The starting design is an antibody Fv directed at a KTSC domain-containing protein from Alphaproteobacteria.

Starting design: VH: EVQLVQSGAEVKKPGESLKISCQSSGYIFTKYLMGWVRQMPGKGLEWMGIIYLDRSLIRYSPSFQGQVTISADKSISTAYLQWSSLKASDTAMYYCVRYDRSEFSYPMGYWGQGTLVTVSS VL: AIQLTQSPSSLSASVGDRVTITCRASQGKRSYLAWYQQKPGKAPKLLIYDASSLQSGVPSRFSGSGSGTDFTLTISSLQPEDFATYYCQQNQAYPLTFGGGTKVEIK

Target: MPSSVIADYTYDDESETLFVRFRPSGRLYAYLEVLLETVAALDAATSKGRYFNARIRDAFAFVAIEPSDPISRP

A model of the two together, with the target as the first chain:
């Protein structure tokens, strides 16, 4: 599992996928079938890392994005 | 106090357009997601879709994708459901809902009073 | 889509009876289930969220239990105002879905 220190995140509505980038590694993870309600709660969270660990990390299937993948680039 | 007040009952003919509204008060409109639920006469509840205003994202149930439009006007805290061409099978009660946040999920904590839409020749 | 099967579809009971309604999900591993009460001509009202948490203002005779795929709503001692239709609803995956409902009638 990645570090809980979130660098950034983006959501792709069409695929229902939440992309989360962690620091310092810069590793990117794709969380699958994430609801809009979950995205809204993450958006509103005071601590993104705390919310992610509590509600996202173990609640959704994920895929680690290979560093060589173009989508992994900042 | 949170309130969802829907527009009044509608009697329409097939092929006519319609836009019904749900006016919110008592909370910050853009901080919660809104949705619509259909109940056909004598039937159960059907989820139609949800809107997230801050990201301009809408998710429709597959049964309603392309059949209705969900929208909102932030300046007057109002959500909308609309049809471009009504069918008799659209005859139903329509509820707007606000999704709450709980420890684990997002229940439909607040419901409008409903808007009855009757479509008949 | 996650299908929710409620049992029974209807029941008759007397004031004071213990009433149990079940909701089975076709899939799922979370307690992302809510229960709603609807009286004729009225909007549904949230009773239970997260499978077992009681909504503010709902009488303590209502309780919910279960996780994963099997869930139960219990009314410990049925009151006259409890004759209504009850729906379960999952908010784990899109499309969000409701059970078919359970009508609780006066015996």

Binder residues carry H: (heavy) or L: (light) and are numbered sequentially along each chain; target residues have no prefix. All structures and outcomes are computed, and none is confirmed by experiment.

The Fv sits over the target's L35–D43 stretch. H:L33, H:I50, H:Y106 and L:Y94 surround E37, while H:Y52 and H:R55 meet D43. To one side, H:R59 pairs with D13 and E16; to the other, the CDR-H3 backbone hydrogen-bonds to the target's R55. Each trial modifies the parent sequence, meaning the best design so far.

## Trial 1

H:Y52I + L:Y94A, compared with the parent sequence, produces much looser predicted binding. The tyrosines hydrogen-bond to D43 and E37 respectively, which neither new side chain can do. That loss may be responsible, although the variant cannot be placed reliably on the target.

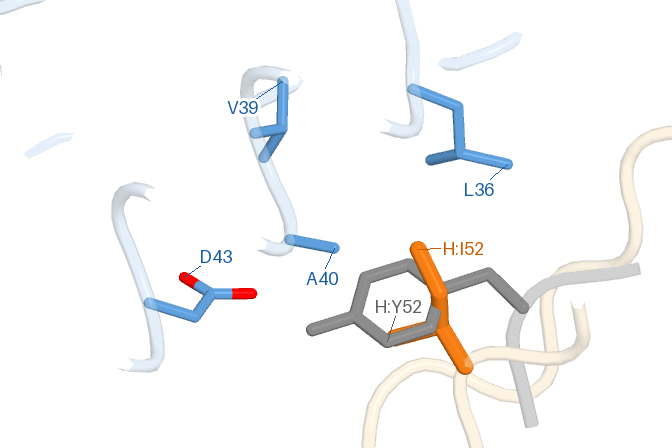
H:Y52I near V39, A40 and D43, with the old side chain gray, the new one orange and target residues blue. Dashes in these pictures mark polar contacts in a single prediction; some don't hold up in repeat predictions, and the text doesn't count them.

## Trial 2

Following L:R30L + L:Y94K, predicted binding is reduced. In the parent sequence, L:R30 hydrogen-bonds to the D58 backbone and L:Y94 lies across L35–E37. No dependable pose emerges, but lysine may be a poor substitute for the ring despite complementing E37's charge.

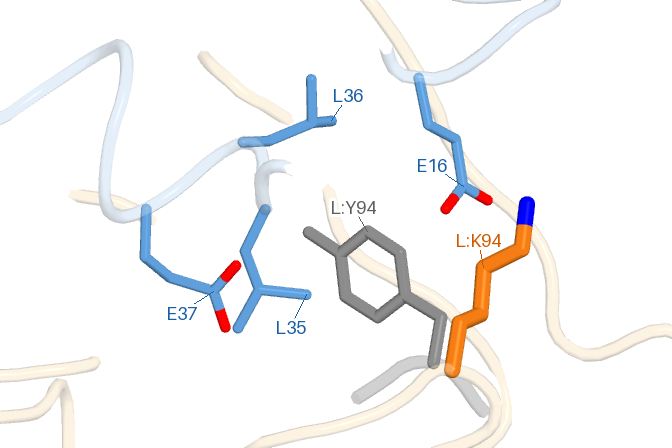
L:Y94K near L35, L36 and E37, overlaid on the parent pose.

## Trial 3

Set against the parent sequence, H:Y52F + H:S102E + L:A93L + L:Y94F is far inferior in modelled binding. Both phenylalanines keep the ring but lack the hydroxyl for bonding to D43 or E37. With an uncertain pose and simultaneous replacements beside the target's R55 and L35, that explanation is tentative.

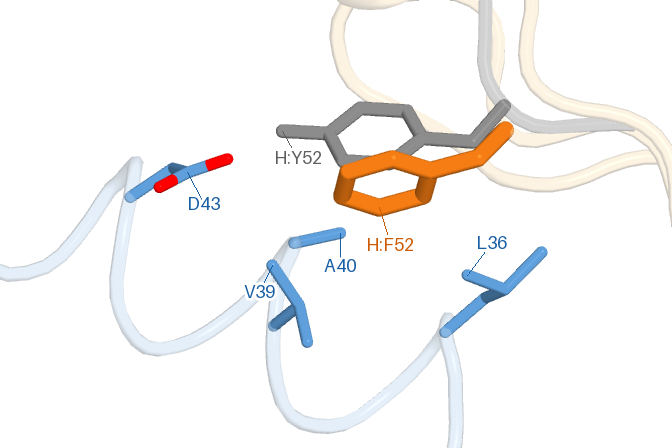
H:Y52F near V39, A40 and D43, overlaid on the parent pose.

## Trial 4

What H:R55K + H:R59E does is sharply reduce predicted binding. The arginines form salt bridges, H:R55 to D43 and H:R59 to D13 and E16. The new contacts are unresolved, but placing glutamate between acidic residues is the likelier problem, since lysine preserves the charge.

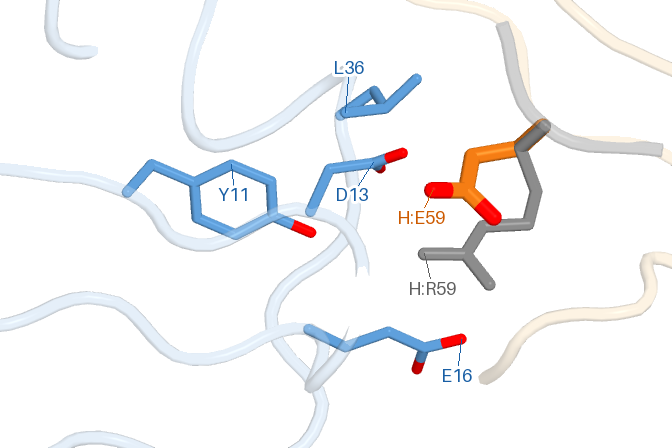
H:R59E near D13 and E16, overlaid on the parent pose.

## Trial 5

If H:I50V + H:F104N + L:Y94D + L:L96I is introduced, the target is expected to find the binder a much looser partner. H:I50, L:Y94 and, marginally, L:L96 all touch E37. Aspartate could repel that glutamate, though no trustworthy pose is available to show it.

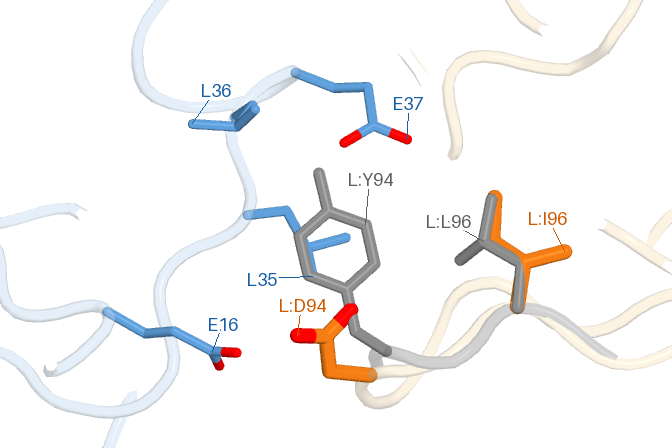
L:Y94D + L:L96I near L35, L36 and E37, overlaid on the parent pose.

## Trial 6

L:N91H + L:Q92K produces tighter predicted binding than the parent sequence. Both original residues only graze L35. Now L:H91 rests against E37 and hydrogen-bonds to it, while L:K92 reaches the A59 backbone. Turning underused positions into hydrogen-bond donors plausibly explains the gain, and both replacements are carried forward.

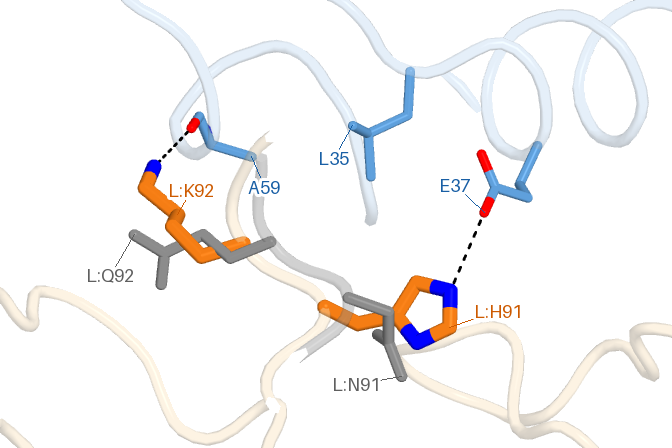
L:N91H + L:Q92K near L35, E37 and A59.

## Trial 7

Following H:R55T + H:L57F + H:R101Q + L:Y32I, computed binding is greatly reduced. Threonine cannot keep the D43 salt bridge, and phenylalanine may crowd the space H:L57 fills among Y11, D13 and L36. The other positions border A41 and A59. Without a settled pose, the cause remains open.

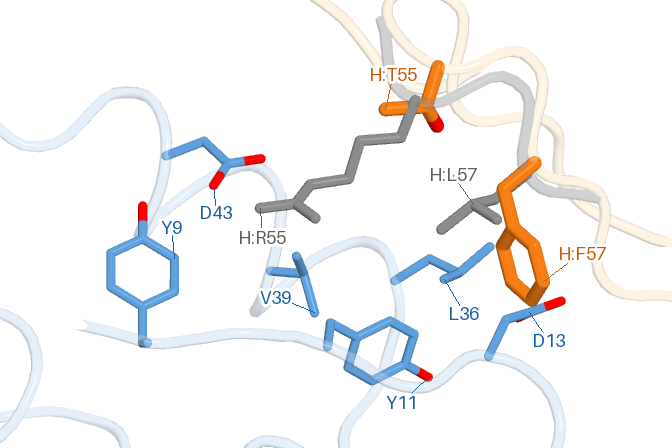
H:L57F + H:R55T near Y11, L36 and D43, overlaid on the parent pose.

## Trial 8

The H:R55Y + H:Y106F + L:Y32K variant proves far inferior to the parent sequence in predicted binding. It removes the charge facing D43 and the hydroxyl bonding to T38 and Y51, and adds a charge near A59. Its placement is unreliable, and any of these could contribute.

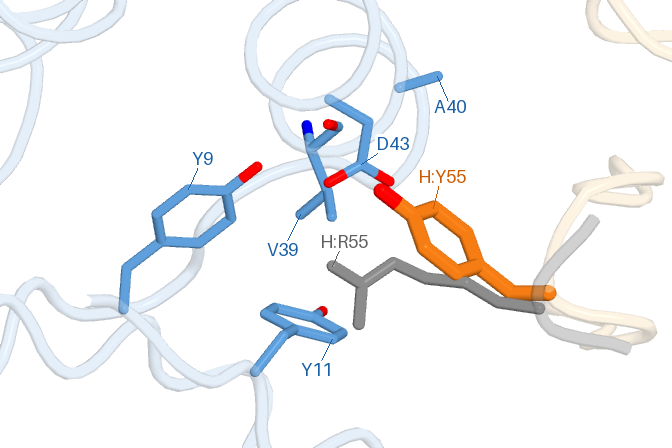
H:R55Y near V39 and D43, overlaid on the parent pose.

## Trial 9

The effect of H:D54K + H:R101L + H:S105T + L:A93K is to boost predicted binding. L:K93 forms a salt bridge with E33, where alanine merely brushed L35. H:L101 lies against A40, whereas arginine met A41. H:K54 and H:T105 gain glancing contacts with D43 and R55 respectively, while H:E103 loses its backbone bond to R55.

Better charge matching and nonpolar packing may both help. All four replacements enter the parent sequence.

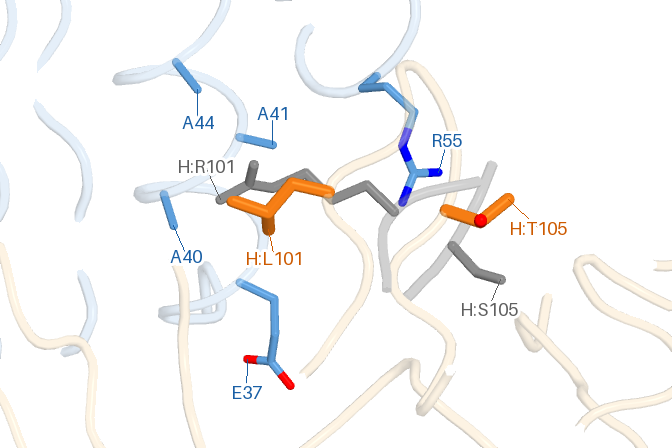
H:R101L + H:S105T near the target's A40, A41 and R55.

## Trial 10

With H:Y52L + H:L101E + H:Y106L + L:Y94L built in, the binder is a much looser predicted partner. The leucines cannot supply the tyrosines' side-chain hydrogen bonds, and glutamate puts a charge where leucine met nonpolar A40. These are plausible costs, but the bound arrangement is undetermined.

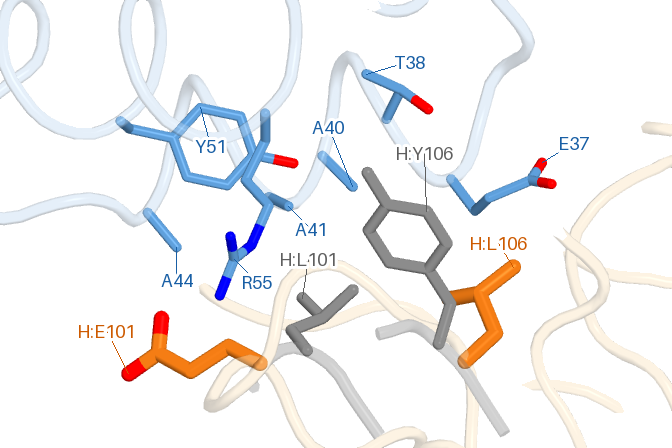
H:Y106L + H:L101E near E37, T38, A40 and Y51.

## Trial 11

H:R59K + H:Y106K, compared with the parent sequence, produces roughly equivalent modelled binding. H:K59 keeps the E16 salt bridge but lets go of D13, and H:K106 loses the tyrosine's contacts with E37, T38 and Y51. New contacts from L:R30 to A59 and F60 may compensate. Neither replacement is kept.

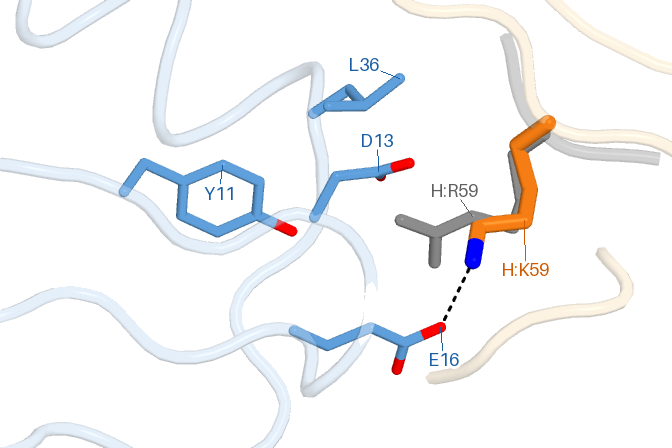
H:R59K near D13 and E16.

## Trial 12

Following H:R59Y + L:Y94P, predicted binding falls steeply. Tyrosine cannot form the salt bridges to D13 and E16, while proline lacks the hydroxyl for E37 and may distort CDR-L3. This reading rests on chemistry, as no clear pose is found.

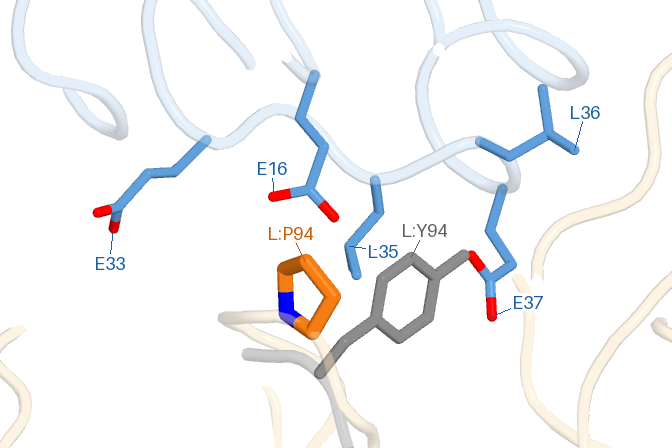
L:Y94P near L35, L36 and E37.

## Trial 13

Set against the parent sequence, H:K31H + H:R55T + L:K92Y + L:Y94A is far inferior in computed binding. H:T55 loses V39 and D43, and L:A94 only skims E16 and L35, giving up the bonds to L36 and E37. These losses probably dominate, since L:Y92 keeps the A59 backbone bond and H:K31 hardly reached A44.

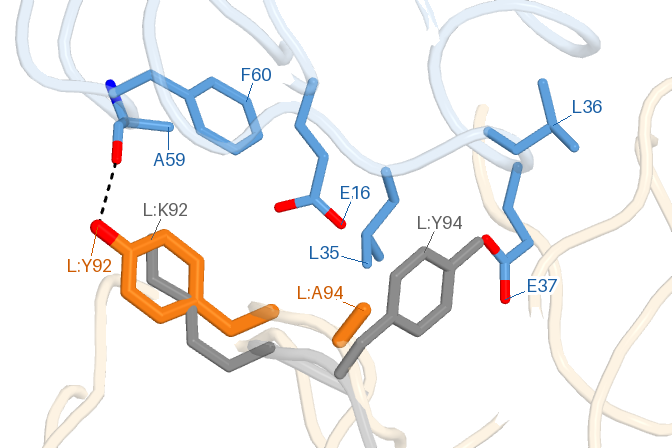
L:Y94A + L:K92Y near L35, E37 and A59.

## Trial 14

What H:I58Y + H:Y106F does is leave predicted binding about as it was. H:Y58 stays at the fringe of D13 and L36. H:F106 loses the hydrogen bonds to T38 and Y51 but sits against E37, T38 and A41. The hydroxyl thus seems dispensable, which points to the other replacements in trial 8. The parent sequence stands.

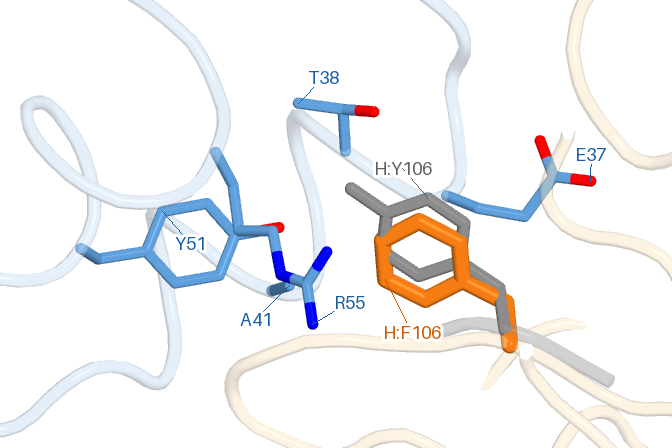
H:Y106F near E37, T38, A41 and Y51.

## Trial 15

If H:I28D + H:T30S + H:Y32A is introduced, the target is expected to find the binder a tighter partner. None of these CDR-H1 positions contacts the target consistently, before or after. H:R59 newly touches L36, but the contacts do not really explain the gain. All three replacements are carried forward.

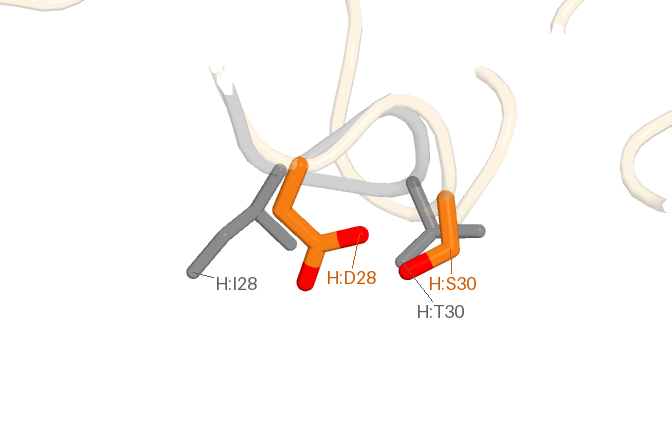
H:I28D + H:T30S, with no target residue close enough to draw.

## Trial 16

H:L57N + H:Y99K + L:D50N + L:K92R produces much looser predicted binding than the parent sequence. L:N50 loses aspartate's salt bridge to the target's R55, and polar H:N57 loses leucine's contact with Y11. These are the likelier causes, because H:K99 still meets E37 and L:R92 still bonds to A59.

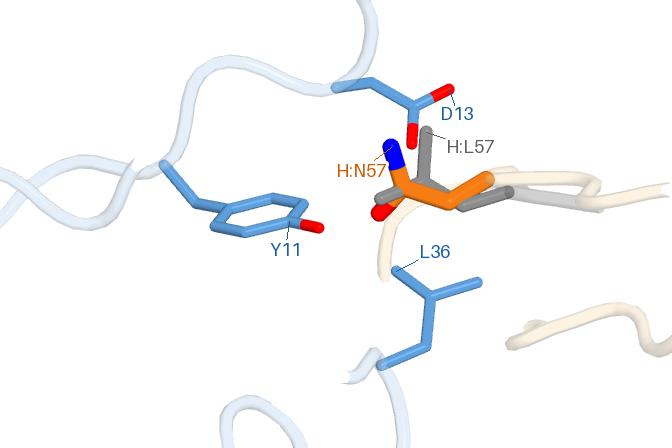
H:L57N near Y11, D13 and L36.

## Trial 17

Following H:L33F + H:Y106L, modelled binding is greatly reduced. H:F33 keeps leucine's contacts with L36, E37 and A40, while H:L106 loses E37 and A41. H:I50 shifts from E37 to L36, and H:R59 loses a hydrogen bond to Y11. Since trial 11 tolerates losing the H:Y106 contacts, crowding by phenylalanine may contribute, though neither replacement is isolated.

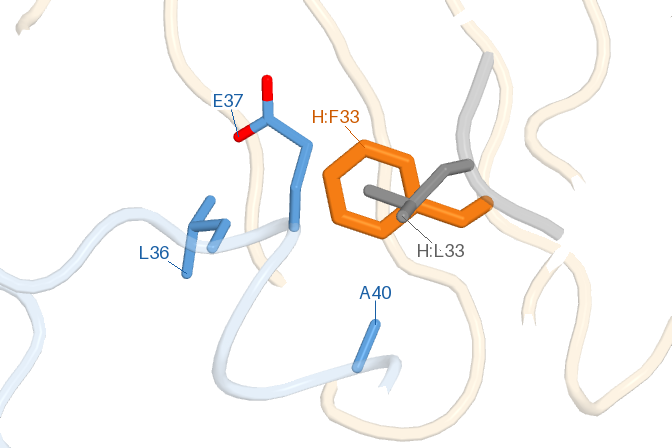
H:L33F near L36, E37 and A40.

## What this target wants

The best design comes from trial 15 and includes the replacements from trials 6 and 9. Its predicted binding is far better than the starting design's, and its interface is modelled with confidence.

Final design: VH: EVQLVQSGAEVKKPGESLKISCQSSGYDFSKALMGWVRQMPGKGLEWMGIIYLKRSLIRYSPSFQGQVTISADKSISTAYLQWSSLKASDTAMYYCVRYDLSEFTYPMGYWGQGTLVTVSS VL: AIQLTQSPSSLSASVGDRVTITCRASQGKRSYLAWYQQKPGKAPKLLIYDASSLQSGVPSRFSGSGSGTDFTLTISSLQPEDFATYYCQQHKKYPLTFGGGTKVEIK

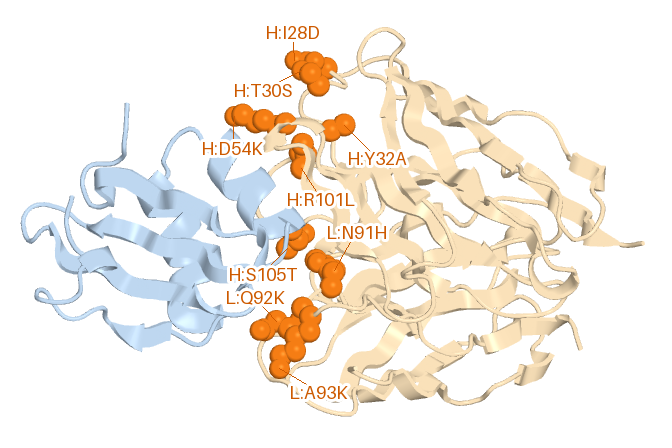
The final complex, with the target pale blue, the binder pale orange and side chains that differ from the start as orange spheres.

The predictions favor positive side chains facing the target's acidic residues: H:R55 at D43, H:R59 at D13 and E16, and L:K93 at E33. Lysine also appears workable in place of H:R59. The target's own R55 suits an acidic partner, L:D50, and the backbone of D58 and A59 suits donors at L:R30 and L:K92.

At the centre, they favor the tyrosines L:Y94 and H:Y52, which combine packing with hydrogen bonds to E37 and D43. The leucines H:L33, H:L57 and H:L101 cover the nonpolar surface of Y11, L36 and A40. H:Y106 is more permissive, with phenylalanine and lysine each tolerated in one combination.

Avoid replacing L:Y94, H:Y52 or H:R55: every variant doing so has weaker predicted binding, although none changes them alone. With the same caveat, the predictions discourage removing the charge of H:R59 or L:D50, and putting bulkier or polar side chains at those leucines.